Q: A largely helical protein surface mixes alanines and greasy side chains with charged residues and loops. How does a nanobody cover the nonpolar parts while satisfying the polar groups around them? The target is a response regulator from Pseudomonadota, possibly just one domain of it.

Target sequence: MALAHAIAEHLPYLRRYARAVCGTQASGDAYVRACLEAIVADSSVLPADLSPRVGLYRLFHAMWGATDIEQRPIGETSGETMVERRLEQLTPARRQALLLTAMEGFNVSETARILDVDESTVMTMVRQAVDEISQQPRTRVLIIEDEPIISLDLQSIVREMGHTVAAIATTRDEAVAAARRTEPGLVLADIKLADGSSGIDAVRQILSELDVPIIFVTAYPERLLTGERPEPTFLVTKPFAPETVRVAVSQALLFS

Starting nanobody: QVQLVESGGGSVQPGESLRLSCQASGRSVRFVSAAWYRQAPGKQRELVARIGIDGGTTYGDSAWGRFTISRDNTRNTVYLQMTSLNVEDTAVYYCNGRFLNPSPGGRLVDYWGRGTQVTVSS

Folding the sequences together gives this model.
Amino acid sequence: MALAHAIAEHLPYLRRYARAVCGTQASGDAYVRACLEAIVADSSVLPADLSPRVGLYRLFHAMWGATDIEQRPIGETSGETMVERRLEQLTPARRQALLLTAMEGFNVSETARILDVDESTVMTMVRQAVDEISQQPRTRVLIIEDEPIISLDLQSIVREMGHTVAAIATTRDEAVAAARRTEPGLVLADIKLADGSSGIDAVRQILSELDVPIIFVTAYPERLLTGERPEPTFLVTKPFAPETVRVAVSQALLFS
Amino acid sequence: QVQLVESGGGSVQPGESLRLSCQASGRSVRFVSAAWYRQAPGKQRELVARIGIDGGTTYGDSAWGRFTISRDNTRNTVYLQMTSLNVEDTAVYYCNGRFLNPSPGGRLVDYWGRGTQVTVSS
């Protein structure tokens, strides 16, 4: 009752986080579904001393970590090679700590409880993840945003990371044309555009022609977190902290 | 408490196929992750295949291309389809499952089956 309402309130944001960690919507949703099923079966899987939100994210991490991706296989014969391949496909723990703090807004204490590590470990992992972001290969970024101030903020953030702005589009048709012309390595898109057209529709058409990661930047994240449509790689809520955009960009490129 | 029961082992000729099953029993438990390991006499236990809750799979070198792991969440069962068996596949095959313990705080617990013998001989 009260727990079910609290869980439902946080579910869209957990799904966004799960996609970021797992790399695909299908994988992320499988873990989120498993969390919900476990809670329905026995709500004591959520610690009573944690808020529903912190407890939910902790349960997700318990389930996600249980795939042995970060743990040495028992009876290892080829484990080193397999572990290396898995680590290359996983969001490492340092990235998880950065996503939880910079994207999901948890403080260090909450993040420590979610990841089941101490607070000093969280701080070390965040610093390491920030250093790793600065070393990523440069790419070209298409920005689809009709509000000039927001567009300038996004351009500044992207350029500070060392990427280039391939184009700026304010309408669906302009965005599609720019994507064809520039073949960007990343797209940042608003949902609503100046001509009344949908940024979702622009992105859908771009994805029909290019395999490129998409980050939506929106004031209305709830509209995208319904689970009924092909969803973007990531979602950033307006207003945004620059660090949130930097983390989203870096994480989107990790899986591309 | 969870019990894992393997079945489907037996004796076959080289080139034949077998399907192993591992069923979890106990209170309404669900595999969080599952794996098959095998141990031939005088050898170390080795990973054959692993499957996660999202259906992602990983195969050991000896199984790649010949064996397929799958899961049926409604039956809480994990399968290993083995094809093109050869004498070197003779071993005891063990199911490993990791489950969420419903105790406060939700903790993961490993369970192992007792194993099922697979023998490949002419």
């Amino acid at each position: 009752m009260a727990l079910a309402h609290a869980i439902a309130e946080h579910l869209p944001y957990l799904r966004r986080y799960a996609r970021a960690v797992c790399g695909t919507q299908a994988s992320g949703d499988a873990y989120v579904r498993a969390c919900l099923e476990a809670i329905v079966a026995d709500s004591s899987v959520l610690p009573a001393d944690l808020s529903p939100r912190v407890g939910l994210y902790r349960l997700f991490h318990a389930m996600w970590g249980a795939t042995d991706i970060e743990q040495r296989p028992i009876g290892e014969t080829s484990g080193e090679t397999m572990v290396e391949r898995r680590l290359e496909q996983l969001t490492p723990a340092r990235r998880q700590a950065l996503l939880l703090t910079a994207m999901e807004g948890f403080n260090v204490s909450e993040t420590a409880r979610i990841l089941d590590v101490d607070e000093s470990t969280v701080m070390t992992m965040v610093r390491q993840a920030v250093d790793e972001i600065s070393q990523q290969p440069r790419t070209r970024v298409l920005i689809i945003e009709d509000e000039p101030i927001i567009s300038l903020d996004l351009q500044s953030i992207v350029r500070e990371m060392g990427h280039t702005v391939a184009a700026i589009a304010t309408t669906r048709d302009e965005a599609v044309a720019a994507a064809r012309r520039t073949e960007p390595g990343l797209v940042l898109a608003d949902i609503k555009l100046a001509d009344g057209s949908s940024g979702i529709d622009a992105v859908r058409q771009i994805l029909s022609e290019l395999d490129v990661p998409i980050i939506f930047v929106t004031a209305y994240p709830e509209r995208l977190l319904t689970g009924e449509r092909p969803e973007p790689t990531f979602l950033v809520t307006k207003p945004f902290a620059p660090e949130t955009v930097r983390v989203a960009v870096s994480q989107a490129l990790l899986f591309s | 408490q969870v019990q894992l029961v393997e079945s489907g082992g037996g004796s076959v000729q080289p080139g034949e196929s077998l399907r192993l099953s591992c069923q979890a029993s106990g209170r309404s438990v669900r595999f969080v992750s599952a794996a098959w390991y095998r141990q031939a006499p005088g050898k170390q236990r080795e990973l054959v295949a692993r499957i996660g809750i999202d259906g992602g799979t990983t195969y050991g070198d000896s199984a790649w291309g010949r064996f397929t792991i799958s899961r049926d969440n409604t039956r809480n069962t994990v399968y290993l389809q083995m094809t093109s068996l050869n004498v070197e596949d003779t071993a005891v095959y063990y199911c490993n499952g990791r489950f969420l313990n419903p105790s406060p705080g939700g903790r993961l617990v490993d369970y192992w089956g007792r194993g099922t013998q697979v023998t490949v001989s002419s």

A: Its three binding loops, CDR1 to CDR3, have to match that surface in both shape and chemistry. Every structure and binding outcome here comes from a model, not from a measurement. Numbering runs sequentially along each chain, with no antibody scheme. Each step edits the nanobody and is compared with the baseline, the best design so far.

Q: The first step is S33R in CDR1, where the serine hydrogen-bonds to the backbone of target Ala66. How does the variant bind compared with the baseline?

A: It is predicted to bind about as well, so the baseline stays. The arginine rests against target Ala66 and Thr67, perhaps making up for the lost hydrogen bond.

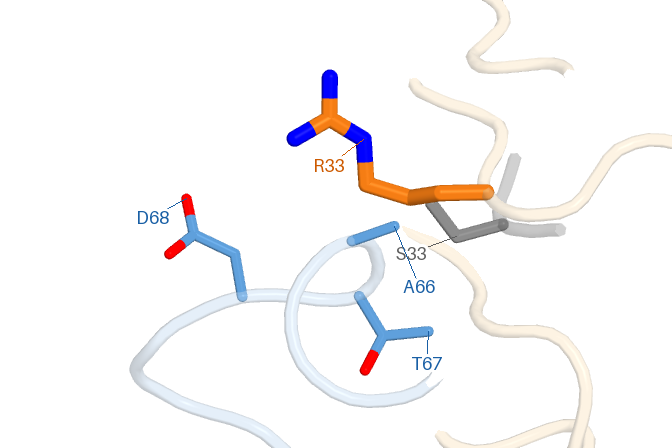
S33R beside target Ala66, Thr67 and Asp68, with the old side chain gray, the new one orange and the target blue. Throughout, dashed lines are the polar contacts of just the one model drawn; a bond that most other predictions lack is treated as absent in the text.

Q: In CDR2, Arg50 forms a salt bridge with target Asp68, while Asp54 hydrogen-bonds to target Ser27 and touches Tyr31. Would R50Y with D54W compromise the hold?

A: Yes, the predictions suggest so, and the pair is dropped. No reliable binding arrangement emerges, so the new contacts are unknown. Large rings may suit these polar spots poorly, but neither edit can be blamed individually.

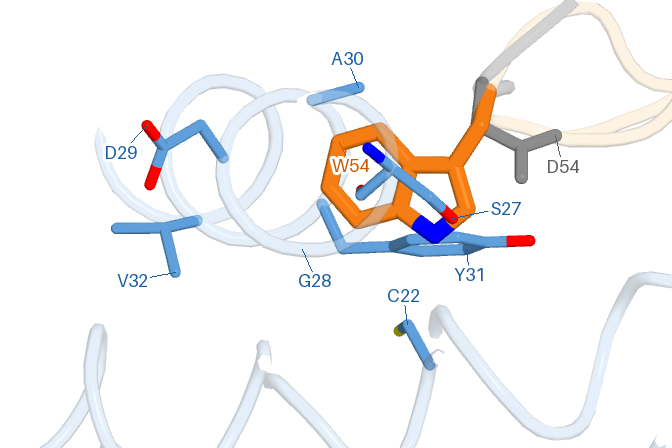
D54W, overlaid on the earlier design's pose, near target Ser27, Ala30 and Tyr31.

Q: S33R returns alongside G106L in CDR3, where the glycine only grazes target Val45. Would the pair help or hurt?

A: It is predicted to help, and both edits enter the baseline. The nanobody shifts, and its Leu106 nestles against target Val45, Arg58, Leu59 and Ala62, while its Arg33 merely brushes the surface. Since S33R alone changed little, the likely source is leucine covering a mostly nonpolar patch that glycine left open.

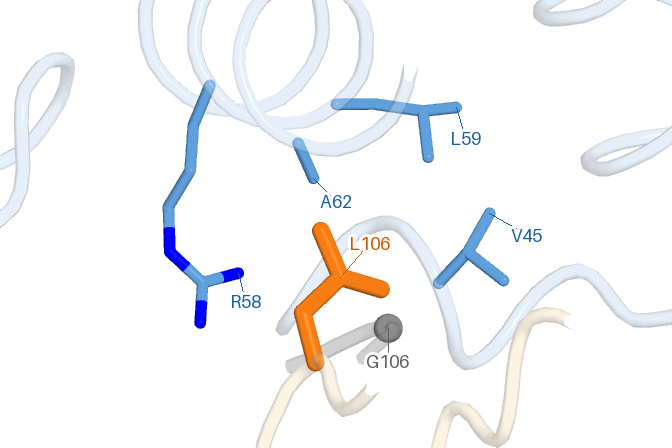
G106L with target Val45, Arg58, Leu59 and Ala62.

Q: Gly56 in CDR2 just reaches target Glu88. Should I prioritize G56S?

A: There is no particular reason to, as predicted binding is about unchanged. The serine finds no lasting partner, perhaps because it is too short, and is not kept.

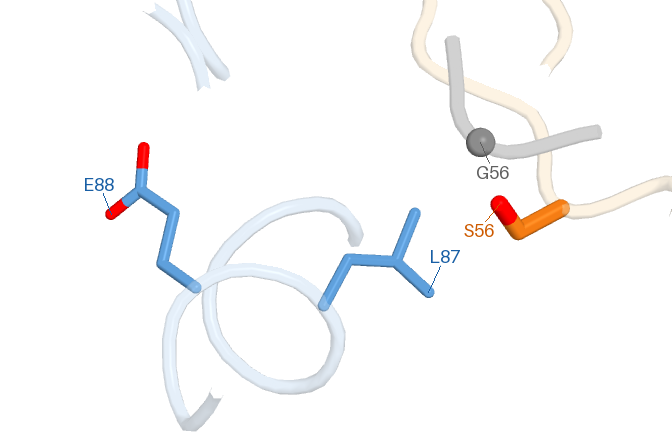
G56S near target Leu87 and Glu88.

Q: Ile53 in CDR2 sits against target Ala30, Tyr31, Ala34 and Met63, and Arg98 in CDR3 grazes target Ala66. How does a variant with I53Y and R98K compare?

A: It is predicted to bind more weakly and is set aside. The model gives no trustworthy placement. Tyrosine may be too large for the space isoleucine fills, but the lysine could also be responsible.

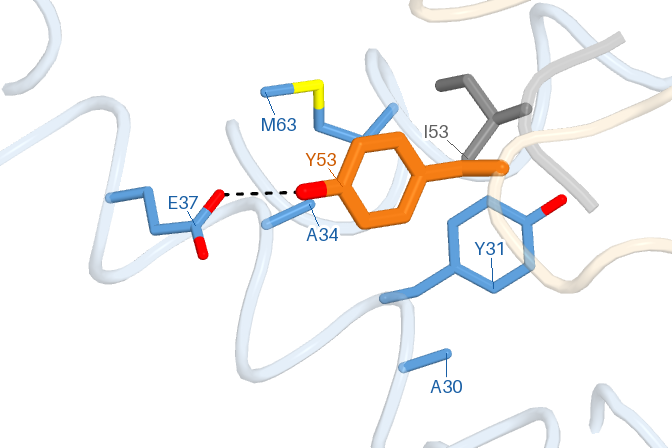
I53Y among target Ala30, Tyr31, Ala34, Glu37 and Met63.

Q: Next come G56R, at the glycine near target Glu88, and S103G, at a CDR3 serine with no stable contact. Would they loosen the hold?

A: Unlikely; the modelled hold tightens, and both join the baseline. The nanobody repositions, with Arg56 lightly touching target Cys22 and Ser27. The backbone of its Gly103 hydrogen-bonds to target Asp42, and neighboring Pro104 gains contact with target Pro47 and a backbone hydrogen bond to Arg58. Glycine may let the loop bend into a better fit, though the credit cannot be divided between the edits.

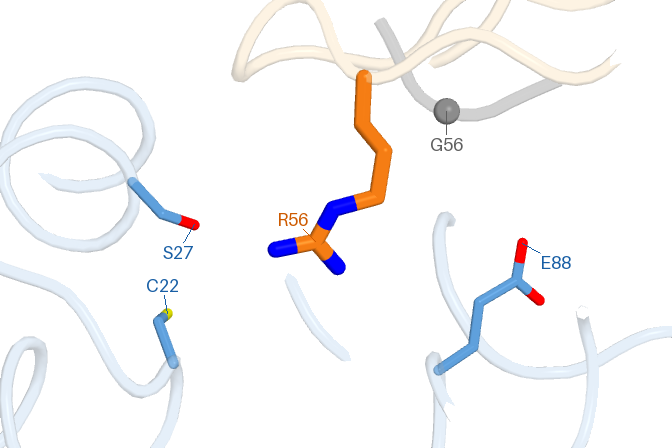
G56R with target Cys22, Ser27 and Glu88.

Q: In CDR2, Arg50 now only skims target Glu70, and Tyr59 has no regular partner. Would R50E with Y59W help or hurt?

A: Neither, really, by prediction, so neither is kept. The new glutamate forms a salt bridge with target Arg72, and the tryptophan brushes Val83. An exposed salt bridge may gain little over contact with water, and the nanobody's Arg30 also slips off target Ala34.

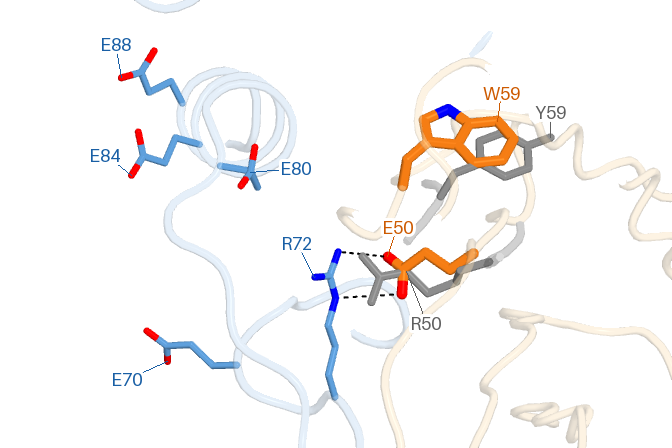
R50E and Y59W near target Glu70, Arg72 and Glu84.

Q: Should I prioritize D54I with G103N? Asp54 still meets target Ser27 and Tyr31, and Gly103 has its backbone bond to target Asp42.

A: No, predicted binding falls, and the baseline stands. The isoleucine lies against target Ala30 and Tyr31 but cannot hydrogen-bond to Ser27. The asparagine makes no lasting contact, and the nanobody's Pro104 leaves target Pro47. Either a greasy residue at a polar spot or a reshaped CDR3 could explain the decline.

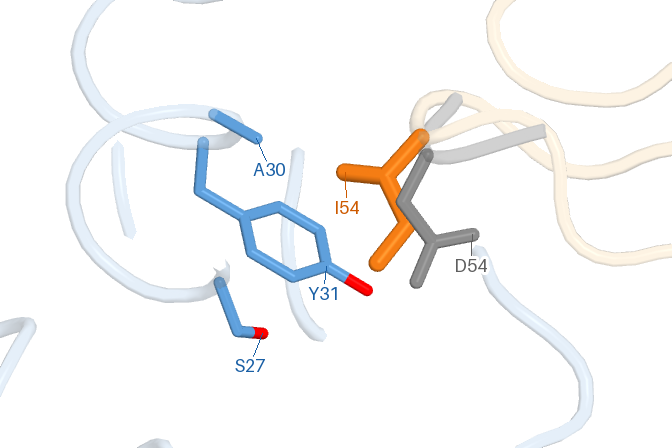
D54I with target Ser27, Ala30 and Tyr31, the old binder overlaid on the new pose.

Q: Arg33 now forms a salt bridge with target Glu70, and Leu108 in CDR3 rests on target Ala66. How does the variant with R33S and L108P bind?

A: Much as the baseline does, the model predicts, and it is not adopted. Both new residues make only glancing contact around target Ala66, while the nanobody's Leu100 settles onto target Ala62 and Met63. That packing may offset the losses, and the salt bridge looks dispensable.

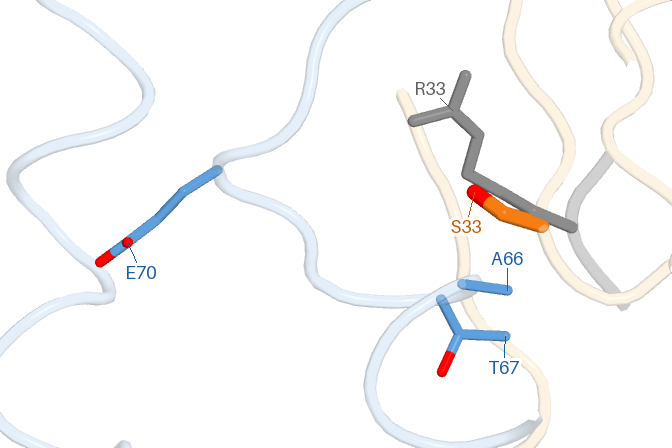
R33S beside target Ala66, Thr67 and Glu70.

Q: Would G103P, replacing the glycine bonded to target Asp42, compromise the hold?

A: Yes, a weaker hold is predicted, so glycine stays. The proline touches target Ser44, but the Asp42 bond disappears, and the nanobody's Pro104 loses target Pro47 and Arg58. Proline has no backbone NH to donate and restricts the chain, which probably disturbs this turn.

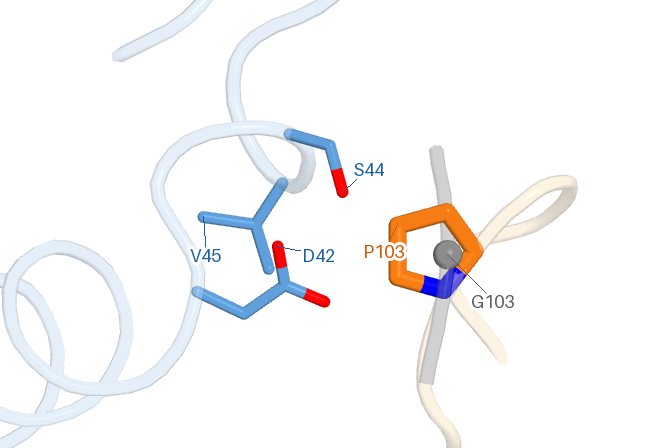
G103P near target Asp42, Ser44 and Val45.

Q: Leu106 covers target Val45, Arg58, Leu59 and Ala62, while Asp110 in CDR3 has no steady contact. Would L106G with D110T help or hurt?

A: It is predicted to hurt badly, and both are discarded. The glycine hardly reaches target Val45, and the threonine finds no partner. As the nanobody shifts, its Ile53 also loses target Ala30 and Met63. Uncovering the nonpolar patch is a plausible cause, though this pair alone cannot establish that.

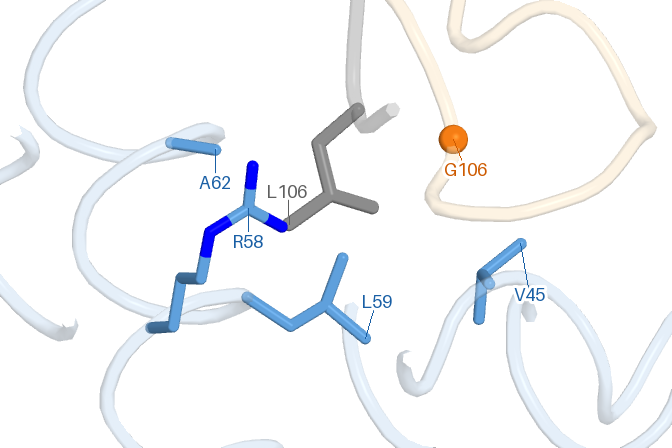
L106G with target Val45, Arg58, Leu59 and Ala62, in the variant that also carries D110T.

Q: Should I prioritize L106G by itself, removing that same leucine while keeping Asp110?

A: No, computed binding falls, though less steeply, and leucine stays. The loop forms new backbone hydrogen bonds to target Ser44 and Arg58, but these apparently cannot replace the buried side chain. The larger drop with D110T suggests that Asp110 matters too, for reasons its contacts do not reveal.

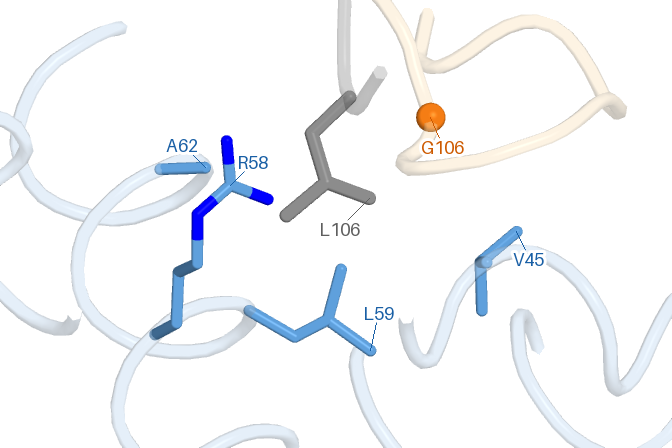
L106G alone, with target Val45, Arg58, Leu59 and Ala62.

Q: Pro102 in CDR3 makes only slight contact with target Asp42. How does P102D compare with the baseline?

A: It is predicted to bind far more weakly and is not kept. The new aspartate also just touches target Asp42, and the nanobody's Pro104 loses target Pro47 and Arg58. Like charges probably repel here, and the loop may also depend on proline's stiffness.

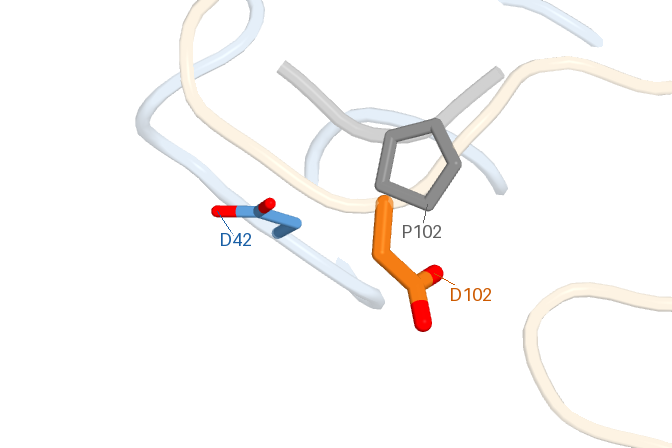
P102D beside target Asp42.

Q: Leu108 still rests on target Ala66. Would L108F compromise the hold?

A: Unlikely; the predicted hold tightens, and this becomes the baseline. The ring spans target Ala62, Met63 and Ala66, while the nanobody's Val32 and Arg33 gain contacts with target Thr67. Small alanines leave room on a helix face, and the broader phenylalanine probably covers it more fully.

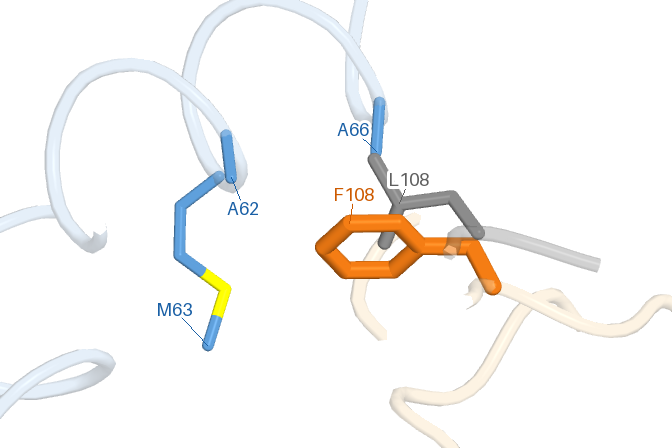
L108F against target Ala62, Met63 and Ala66.

Q: Would D54N help or hurt, given that the aspartate hydrogen-bonds to target Ser27 and lies against Tyr31?

A: Neither, according to the model, so aspartate remains. Asparagine preserves those contacts and adds a hydrogen bond to target Glu70. The negative charge appears unnecessary here.

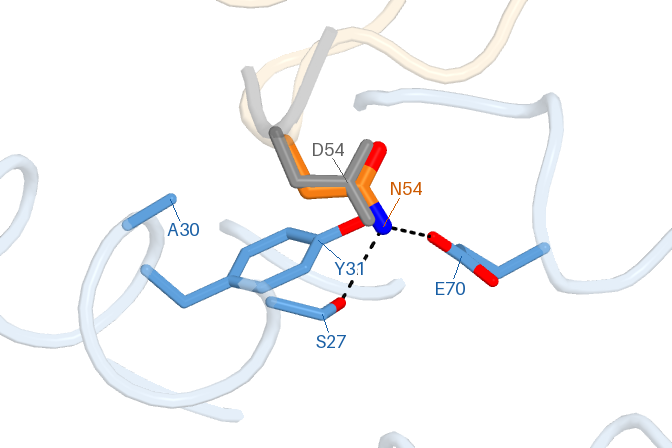
D54N with target Ser27, Ala30, Tyr31 and Glu70.

Q: Should I prioritize Y59F, where the tyrosine has no consistent target contact?

A: Nothing argues for it, since predicted binding is about the same, and the baseline stays. The phenylalanine only brushes target Met82, so the missing hydroxyl probably contributed little.

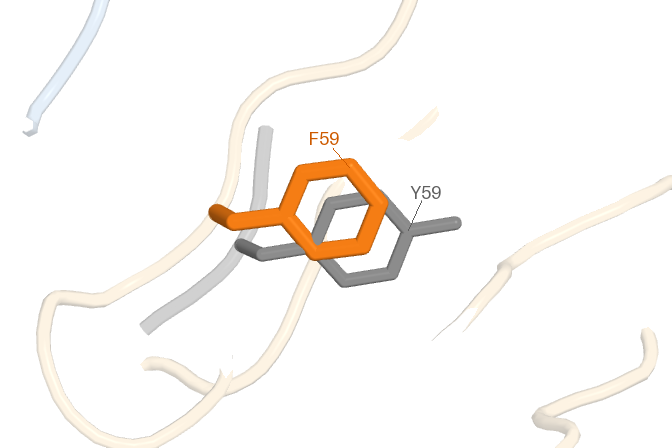
Y59F, with no target residue close enough to be drawn.

Q: What about D54S with Y59F, changing both the aspartate at target Ser27 and Tyr31 and that unengaged tyrosine?

A: The variant is expected to bind about as the baseline does and is not adopted. The serine still touches target Ser27 and Tyr31 but hydrogen-bonds to Glu70 instead, and the phenylalanine has no stable partner. The nanobody's Arg56 trades its bond to target Cys22 for a salt bridge with Glu70. These polar contacts seem largely interchangeable.

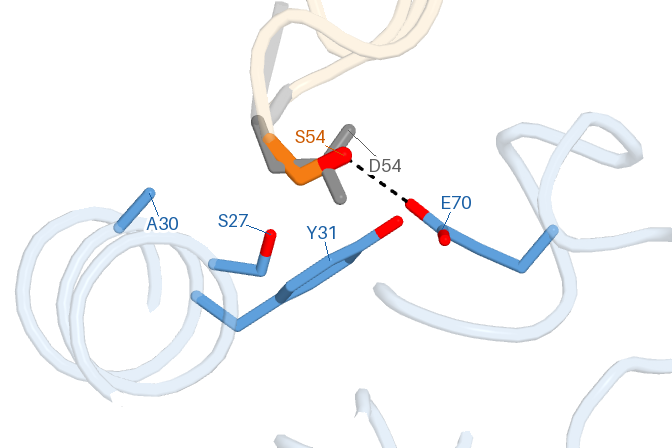
D54S near target Ser27, Ala30, Tyr31 and Glu70.

Q: Which design comes out best overall?

A: The one carrying S33R, G56R, S103G, G106L and L108F. It is predicted to bind far better than the starting nanobody, with moderate confidence in the modelled interface.

Final sequence: QVQLVESGGGSVQPGESLRLSCQASGRSVRFVRAAWYRQAPGKQRELVARIGIDGRTTYGDSAWGRFTISRDNTRNTVYLQMTSLNVEDTAVYYCNGRFLNPGPGLRFVDYWGRGTQVTVSS

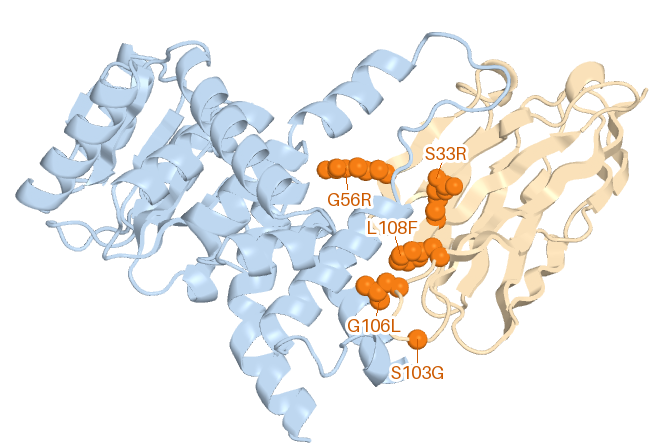
The final complex, with the target pale blue, the nanobody pale orange and the side chains that differ from the start as orange spheres.

Q: So what does this target want from a binder?

A: The predictions favor substantial nonpolar side chains in CDR3: leucine at 106 over target Val45, Arg58, Leu59 and Ala62, and phenylalanine at 108 over target Ala62, Met63 and Ala66. They also favor keeping Pro102, Gly103 and Pro104, the nanobody's turn beside target Asp42 and Pro47.

Elsewhere in the final model, the nanobody's Ile53 packs among target Ala30, Tyr31, Ala34 and Met63, and its Arg30 pairs with target Glu37, though neither is tested alone. Position 54 accepts small polar residues, and positions 33 and 59 appear tolerant.

The predictions argue against aspartate at 102, proline at 103 and glycine at 106. Large or greasy replacements at 53 and 54, and threonine at 110, are suspect, but appear only in paired edits. Extra salt bridges and hydrogen bonds at the edges bring little predicted gain compared with covering the target's nonpolar helix surface.